Shaping a minibinder for a Digenea J domain-containing protein

The starting design is a helical minibinder of 72 residues, modelled against the strands and neighbouring loops of a J domain-containing protein from Digenea.

Target sequence: MWRFSECIHCFRGFHWMDDLYSIVGCDPGASIEDIKSLVKQARLRLHPDKNGFDPQNPSYQDFLALERAWKILQCPETRRAYDSAYSRHNLLKDSAGLPVQADLRLDQLQFESDSSADCSTSLLGVYWTQCRCGGTYALDSVAALCKAKFIPCTDCSLVVRIIYPEGS

Starting binder sequence: SAKRELVRLLEEMAREAEEKEPGQYNIVRIFLRHAERGNFRRLQELLDRFRSRKFRRFLRRIKRIVRRILRQ

This is the structural model for those sequences.
Amino acid sequence: MWRFSECIHCFRGFHWMDDLYSIVGCDPGASIEDIKSLVKQARLRLHPDKNGFDPQNPSYQDFLALERAWKILQCPETRRAYDSAYSRHNLLKDSAGLPVQADLRLDQLQFESDSSADCSTSLLGVYWTQCRCGGTYALDSVAALCKAKFIPCTDCSLVVRIIYPEGS
Amino acid sequence: SAKRELVRLLEEMAREAEEKEPGQYNIVRIFLRHAERGNFRRLQELLDRFRSRKFRRFLRRIKRIVRRILRQ
Repeated sequence: MWRFSECIHCFRGFHWMDDLYSIVGCDPGASIEDIKSLVKQARLRLHPDKNGFDPQNPSYQDFLALERAWKILQCPETRRAYDSAYSRHNLLKDSAGLPVQADLRLDQLQFESDSSADCSTSLLGVYWTQCRCGGTYALDSVAALCKAKFIPCTDCSLVVRIIYPEGS
Repeated sequence: SAKRELVRLLEEMAREAEEKEPGQYNIVRIFLRHAERGNFRRLQELLDRFRSRKFRRFLRRIKRIVRRILRQ
């Protein structure tokens, strides 16, 4: 019997993965040109030259979030990876209370990346570890950058919760 | 050649992952990159640890080819 606090229902009120389109202030269907224009506009308001470089400043944190969103959305391959991961994460939120096998820090996972990429394809790496059932937990780098909270096993109904450092 | 056979098989696996198992697509792309670059020992290490019921037949075939390449 697993504890109530260790099922995904206990986390339904938490932020489960960053919504990059909300960060930019656009619809998920927005063209790259619309996104670029919105990012340029937001940069002018949020830039640290105008608001300071204090990591505890909410404006600076919003600026960092904006830059991460643009880094992912500006390249079609990383944008597709994000859209796919976000969709899968939303489906997980709607699932029945799946048991959480463990809390894992990102540094407890194996990591493999493609270092030869140009246009953000280096963001197509993967963190992964083995499930006790013999399957795999796999977390795309873009999903990790967006702080995806849960990864389901490829083969069974277990999930793991990913613990991210504060201030990241 | 064995490398060419391996790359074609991984390309097919990647297409199937993108359509049917998108959560595994990026790791399959990484396998493909290693095969394209001739990093066969690293690829073997990854394949020995990666498990997926849905791609079991692909993985069996890929592992066989990689072992054949590494024996040369």

The binder's second helix lays Ile27 and Ile30 on the strand surface around target Val126, while its Arg29, Arg33 and Arg37 reach target Glu77 or Asp114. From the third helix, Arg42 pairs with target Glu112, and Leu46 and Arg49 rest on target Trp128. The following loop makes backbone hydrogen bonds to target Thr136 and Asp155. Every residue numbered above 72 belongs to the target, and all others named here belong to the binder.

The structures and effects on binding are a prediction model's plausible guesses, and none has been measured. Each variant is made from, and compared with, the best design so far, called the reference.

What does I30V/R33M do to the starting design? The pair is predicted to be harmful. Ile30 spans target Glu112, Ser113, Gly125 and Val126, whereas the shorter valine reaches only Glu112. Met33 lies against target Ser113 and Asp114 but cannot form arginine's salt bridge to Asp114. Either loss could matter, and the starting design remains the reference.

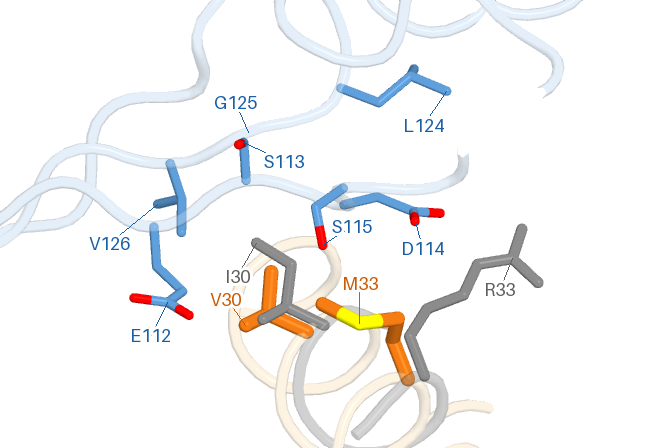
I30V/R33M is shown near target Glu112, Asp114 and Val126, with old side chains in gray, new ones in orange and target residues in blue. In every panel, a dashed line is a polar contact in that particular model; a bond that most other predictions lack is treated as absent in the text.

How does N26A/K54R fare? It is expected to enhance affinity, and it becomes the reference. Ala26 gives up asparagine's hydrogen bond to target Asp140 but stays against that residue and trades Leu124 for Val126, a reasonable neighbour for a methyl group. Arg54 only grazes target Asp155, where lysine had no lasting contact. Elsewhere, binder Glu21 gains a salt bridge to target Arg88. The helix may sit better, though neither replacement can be credited alone.

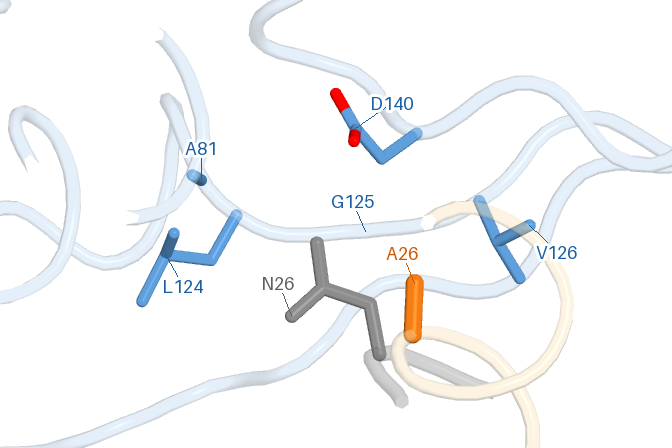
N26A is shown with target Leu124, Val126 and Asp140.

What happens with R51G, in the loop after the third helix? This replacement is predicted to be helpful and is carried forward. Arginine's contact with target Gln130 disappears, while the backbone hydrogen bond to Thr136 remains. No new contact explains the gain, but glycine's flexibility may let the loop settle more easily against the target strand.

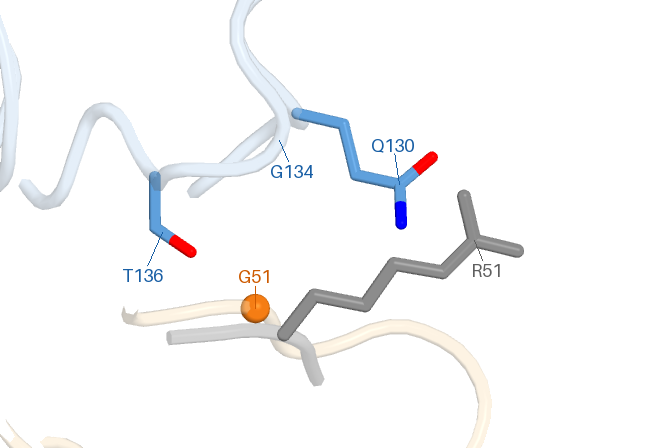
R51G is shown beside target Gln130, Gly134 and Thr136.

Does G23I change the picture? It is predicted to be harmless but of no clear benefit, so the reference stands. Glycine only skims target Val126, Ala138 and Asp140, while isoleucine presses against these and Leu139. Other contacts come and go, including the loss of the salt bridge from binder Glu21 to target Arg88, so gains and losses may cancel.

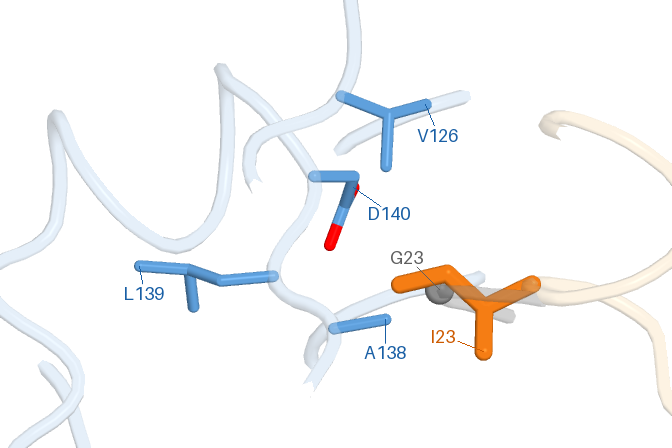
G23I is shown with target Val126, Ala138, Leu139 and Asp140.

What follows from R49W/G51A? Affinity is expected to fall, and the variant is set aside. Arg49 lies along target Trp128 and makes a backbone hydrogen bond to Gln130, but tryptophan, for all its size, hardly reaches either. Ala51 keeps the backbone bond to target Thr136. The contacts point toward position 49, although a cost from alanine cannot be excluded.

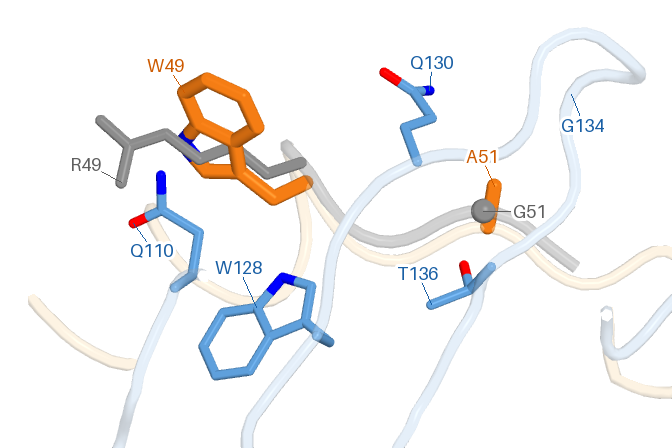
R49W/G51A is shown with target Trp128, Gln130 and Thr136.

And E21A/G51S? The predicted effect is neutral, and neither replacement is kept. Ala21 loses the salt bridge to target Arg88, while Ser51 adds a hydrogen bond to the backbone of target Gly134 and retains the one to Thr136. These changes may offset each other, or both may matter little.

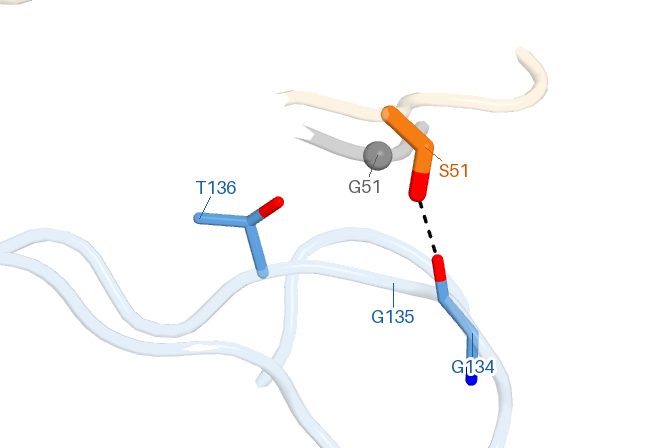
G51S is shown beside target Gly134, Gly135 and Thr136.

What is the effect of R53K? Affinity is expected to stay about the same, and Arg53 remains. Lysine preserves the positive charge, the packing against target Asp155 and the backbone hydrogen bond to it. Arginine's particular head group therefore seems unnecessary here.

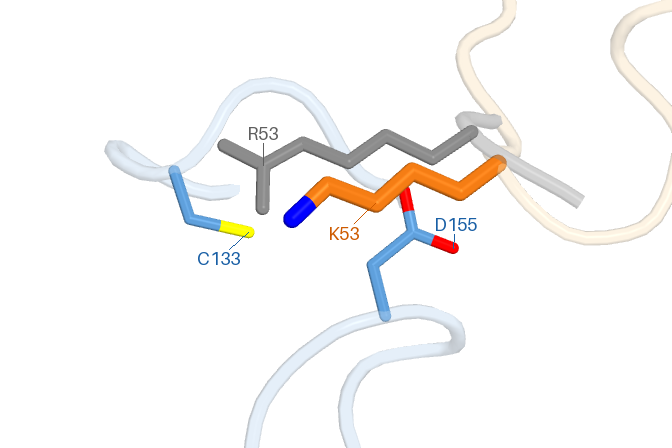
R53K is shown with target Cys133 and Asp155.

How does the binder respond to E21Y/I30H? This variant is predicted to be very harmful and is dropped. Tyr21 finds no steady partner in place of target Arg88. His30 keeps some of isoleucine's contacts but loses target Ser113 and Gly125, and nearby binder His34 loses its hydrogen bond to Glu112. A polar ring may fit poorly where an aliphatic side chain sat, though its share of the damage is not isolated.

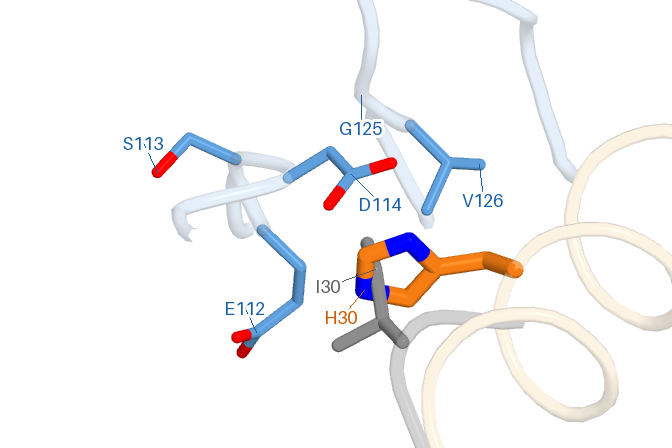
I30H is shown among target Glu112, Ser113, Asp114, Gly125 and Val126.

Where does R33Q/G51S lead? It is expected to reduce affinity, leaving the reference in place. Neutral Gln33 still touches target Asp114 but forms no salt bridge, and Ser51 again bonds to the backbone of target Gly134. Binder Glu21 and Arg37 also lose polar contacts. Since G51S appeared earlier in a neutral variant, the missing charge at position 33 is the likelier cause.

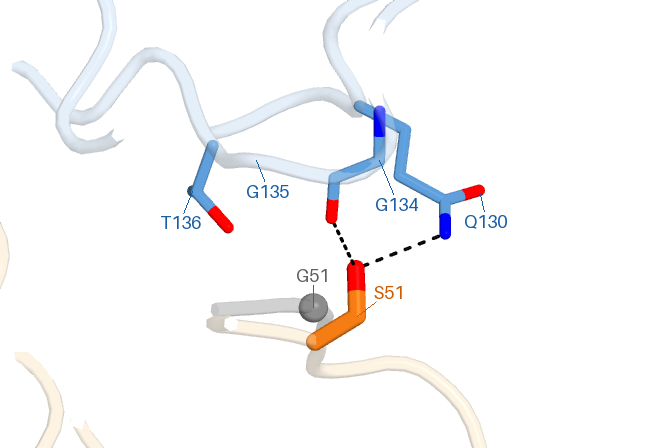
G51S is shown with target Gln130, Gly134 and Thr136.

What about P22I/S52H? These replacements are predicted to be harmful together and are not adopted. Pro22, at the start of the second helix, nestles against target Ser84, Ala85 and Arg88, whereas isoleucine holds none of them. His52 leans on target Thr154, which serine only brushed. Losing the proline's fit against the target helix plausibly outweighs that addition.

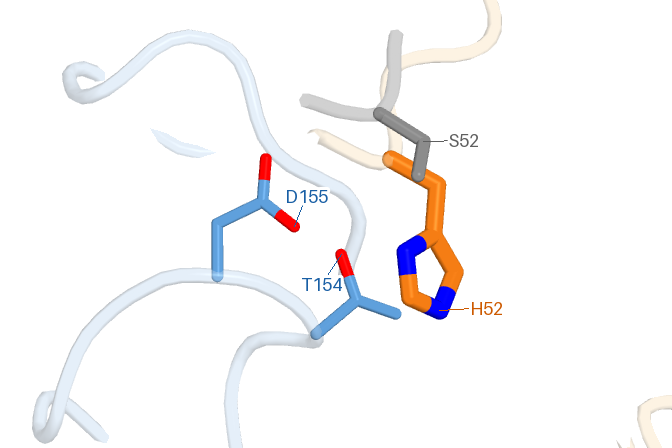
S52H is shown beside target Thr154 and Asp155.

How does K20H/I30V compare with the reference? It is expected to enhance affinity, and both replacements are carried forward. His20 gives up lysine's faint contact with target Arg88, and Val30 keeps only Glu112 and Asp114 from isoleucine's neighbours. Binder Leu46 gains contact with target Trp128, while Glu21 loses its salt bridge. These contacts do not readily explain the improvement. The result does suggest that R33M was the main liability in I30V/R33M.

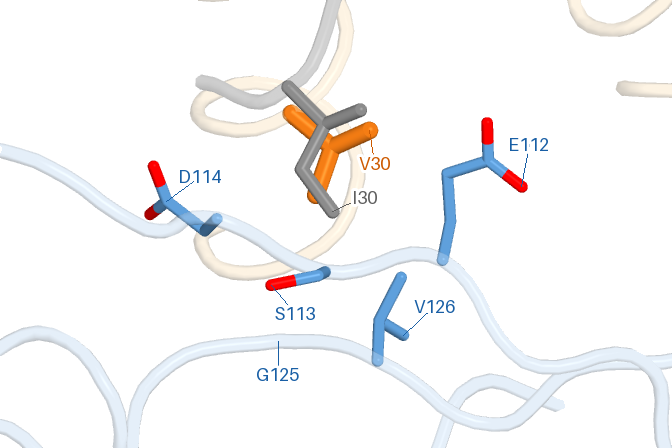
I30V is shown with target Glu112, Asp114 and Val126.

What comes of R37Y/F50Y? The pair is predicted to be helpful, giving a new reference. Tyr37 only grazes target Ser115, whose backbone arginine had bonded to, and Tyr50 rests on target Thr136 as phenylalanine did. Binder Arg33 gains a hydrogen bond to target Ser116. A better-seated Arg33 may contribute, but the two tyrosines' roles cannot be separated.

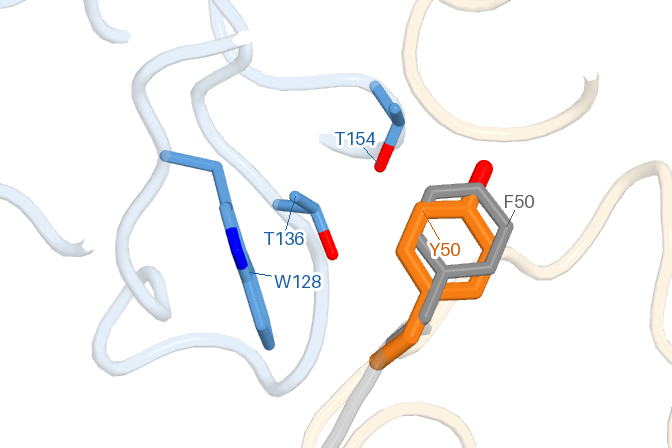
F50Y is shown with target Trp128, Thr136 and Thr154.

What does Y37Q/R42P bring? A large reduction in affinity is expected, and the variant is discarded. It cannot be placed reliably on the target, so its contacts are unknown. In the reference, Tyr37 lightly touches target Ser115, and Arg42 forms a salt bridge with Glu112. Proline removes that charge and may also distort the third helix, making it the stronger suspect.

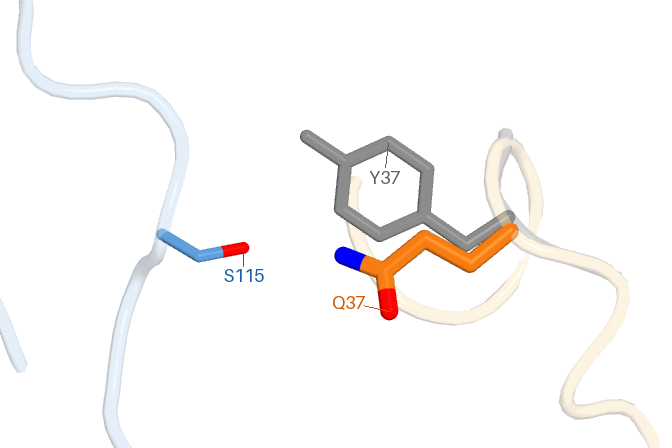
Y37Q is shown near target Ser115, with the variant laid onto the reference's pose.

How does R29M/R33M turn out? It is predicted to be very harmful and is not kept. No dependable bound arrangement emerges. In the reference, Arg29 forms salt bridges with target Glu77 and Asp114, while Arg33 pairs with Asp114 and bonds to Ser116. Methionine offers length without charge, so this acidic patch probably needs positive partners.

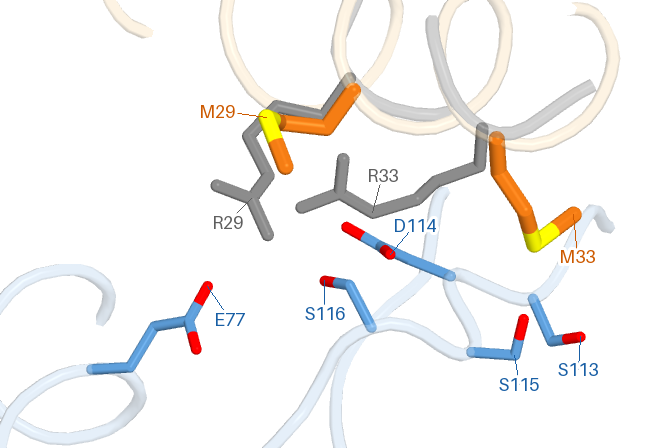
R29M/R33M is shown near target Glu77, Asp114 and Ser116, with the variant laid onto the reference's pose.

Does A26M make a difference? Little change in affinity is expected, so Ala26 stays. Methionine keeps the contact with target Val126 and exchanges Asp140 for Gly125. There appears to be room for a longer nonpolar side chain, with no evident reward for it.

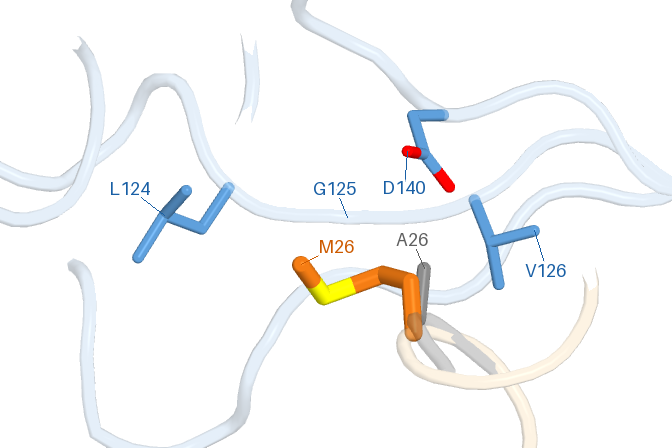
A26M is shown with target Gly125, Val126 and Asp140.

What is the result of R42E/Y50I? The variant is expected to reduce affinity, and the reference holds. Glu42 loses the salt bridge to target Glu112 and may be repelled by it, and binder His34 also loses its bond to that residue. Ile50 contacts target Trp128 in place of Thr136. Both the charge reversal and the loss of the aromatic ring could contribute.

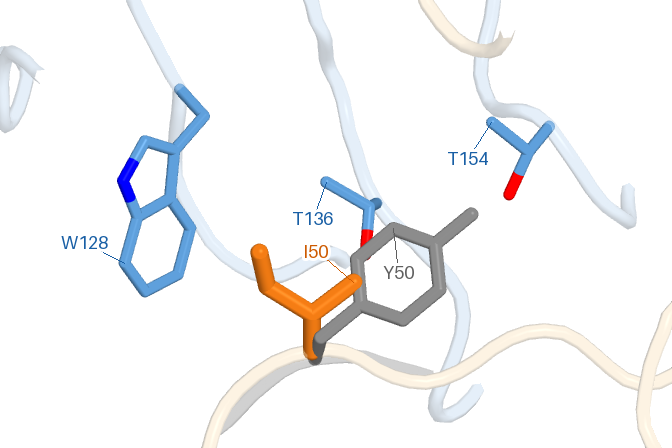
Y50I is shown with target Trp128, Thr136 and Thr154.

How does I27Y/R29Q perform? The combination is predicted to be harmful and is left behind. Tyr27 keeps isoleucine's contacts with target Val126 and Trp128, reaches Thr136 and adds a hydrogen bond to Trp128. Gln29, however, loses the salt bridges to target Glu77 and Asp114, and binder Arg33 loses its bond to Ser116. A cost from the missing charge would agree with R29M/R33M, though tyrosine's bulk may also play a part.

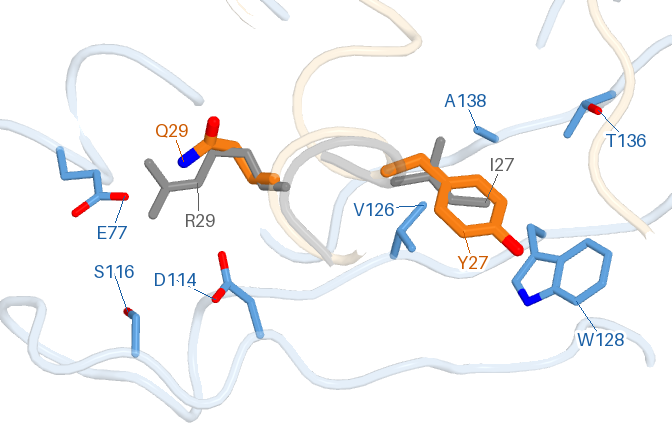
I27Y/R29Q is shown with target Glu77, Asp114, Val126 and Trp128.

What does R53H/R54D do in the loop? It is predicted to be harmless, with no gain to carry forward. His53 no longer packs against target Asp155 but keeps the backbone hydrogen bond, and Asp54 stays at the fringe of that residue as arginine did. Positive charge seems to matter little here, perhaps because the backbone supplies the main link.

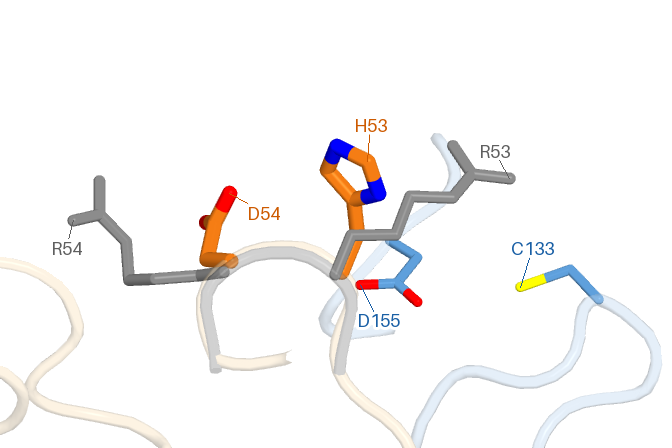
R53H/R54D is shown beside target Cys133 and Asp155.

And what of H34M? Predicted affinity is essentially unchanged, and His34 is retained. Methionine loses the hydrogen bond to target Glu112 and makes only a glancing contact. That bond appears dispensable, so its loss alone is unlikely to explain the results for E21Y/I30H or R42E/Y50I.

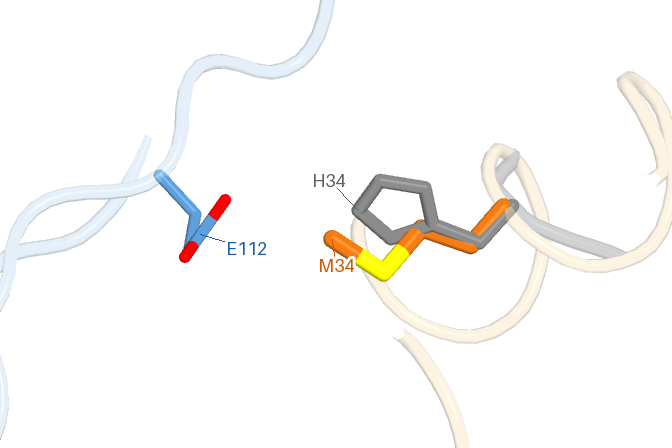
H34M is shown next to target Glu112.

The best design overall is the reference reached with R37Y/F50Y. It carries K20H/N26A/I30V/R37Y/F50Y/R51G/K54R, has a confidently modelled interface, and is predicted to bind far better than the starting design.

Final binder sequence: SAKRELVRLLEEMAREAEEHEPGQYAIVRVFLRHAEYGNFRRLQELLDRYGSRRFRRFLRRIKRIVRRILRQ

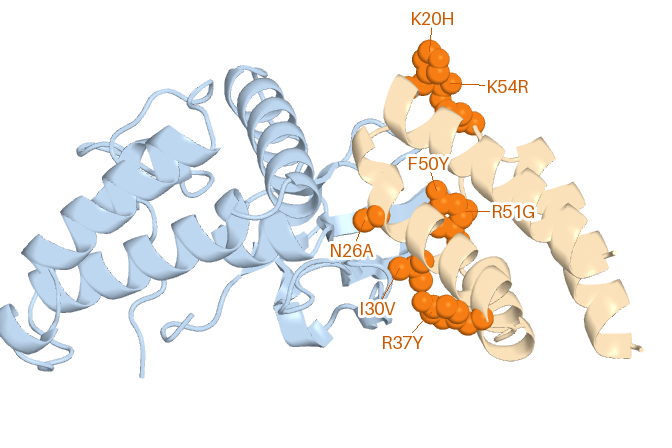
The whole final complex is shown with the target in pale blue, the binder in pale orange and the side chains that differ from the start as orange spheres.

Against this target, the predictions favor positive side chains facing the acidic residues Glu77, Glu112 and Asp114. Binder Arg29, Arg33 and Arg42 supply them, and every variant that replaces one fares worse, although each also carries a second replacement. Beside these, the predictions favor nonpolar packing: Ile27 on target Val126 and Trp128, Leu46 and the long side chain of Arg49 on Trp128, and an aromatic ring at position 50 on Thr136. Position 30 appears to suit valine or isoleucine, position 26 accepts alanine or methionine, and Pro22 rests against target Arg88.

In the binder's loop, the predictions favor glycine over arginine at position 51, with backbone hydrogen bonds to target Thr136, Thr154 and Asp155 holding the loop in place. Binder positions 23, 34, 53 and 54 tolerate the changes tried. The paired variants argue against neutralizing or reversing the three key arginines, putting proline at position 42, replacing Pro22, or placing histidine at position 30 or tryptophan at position 49.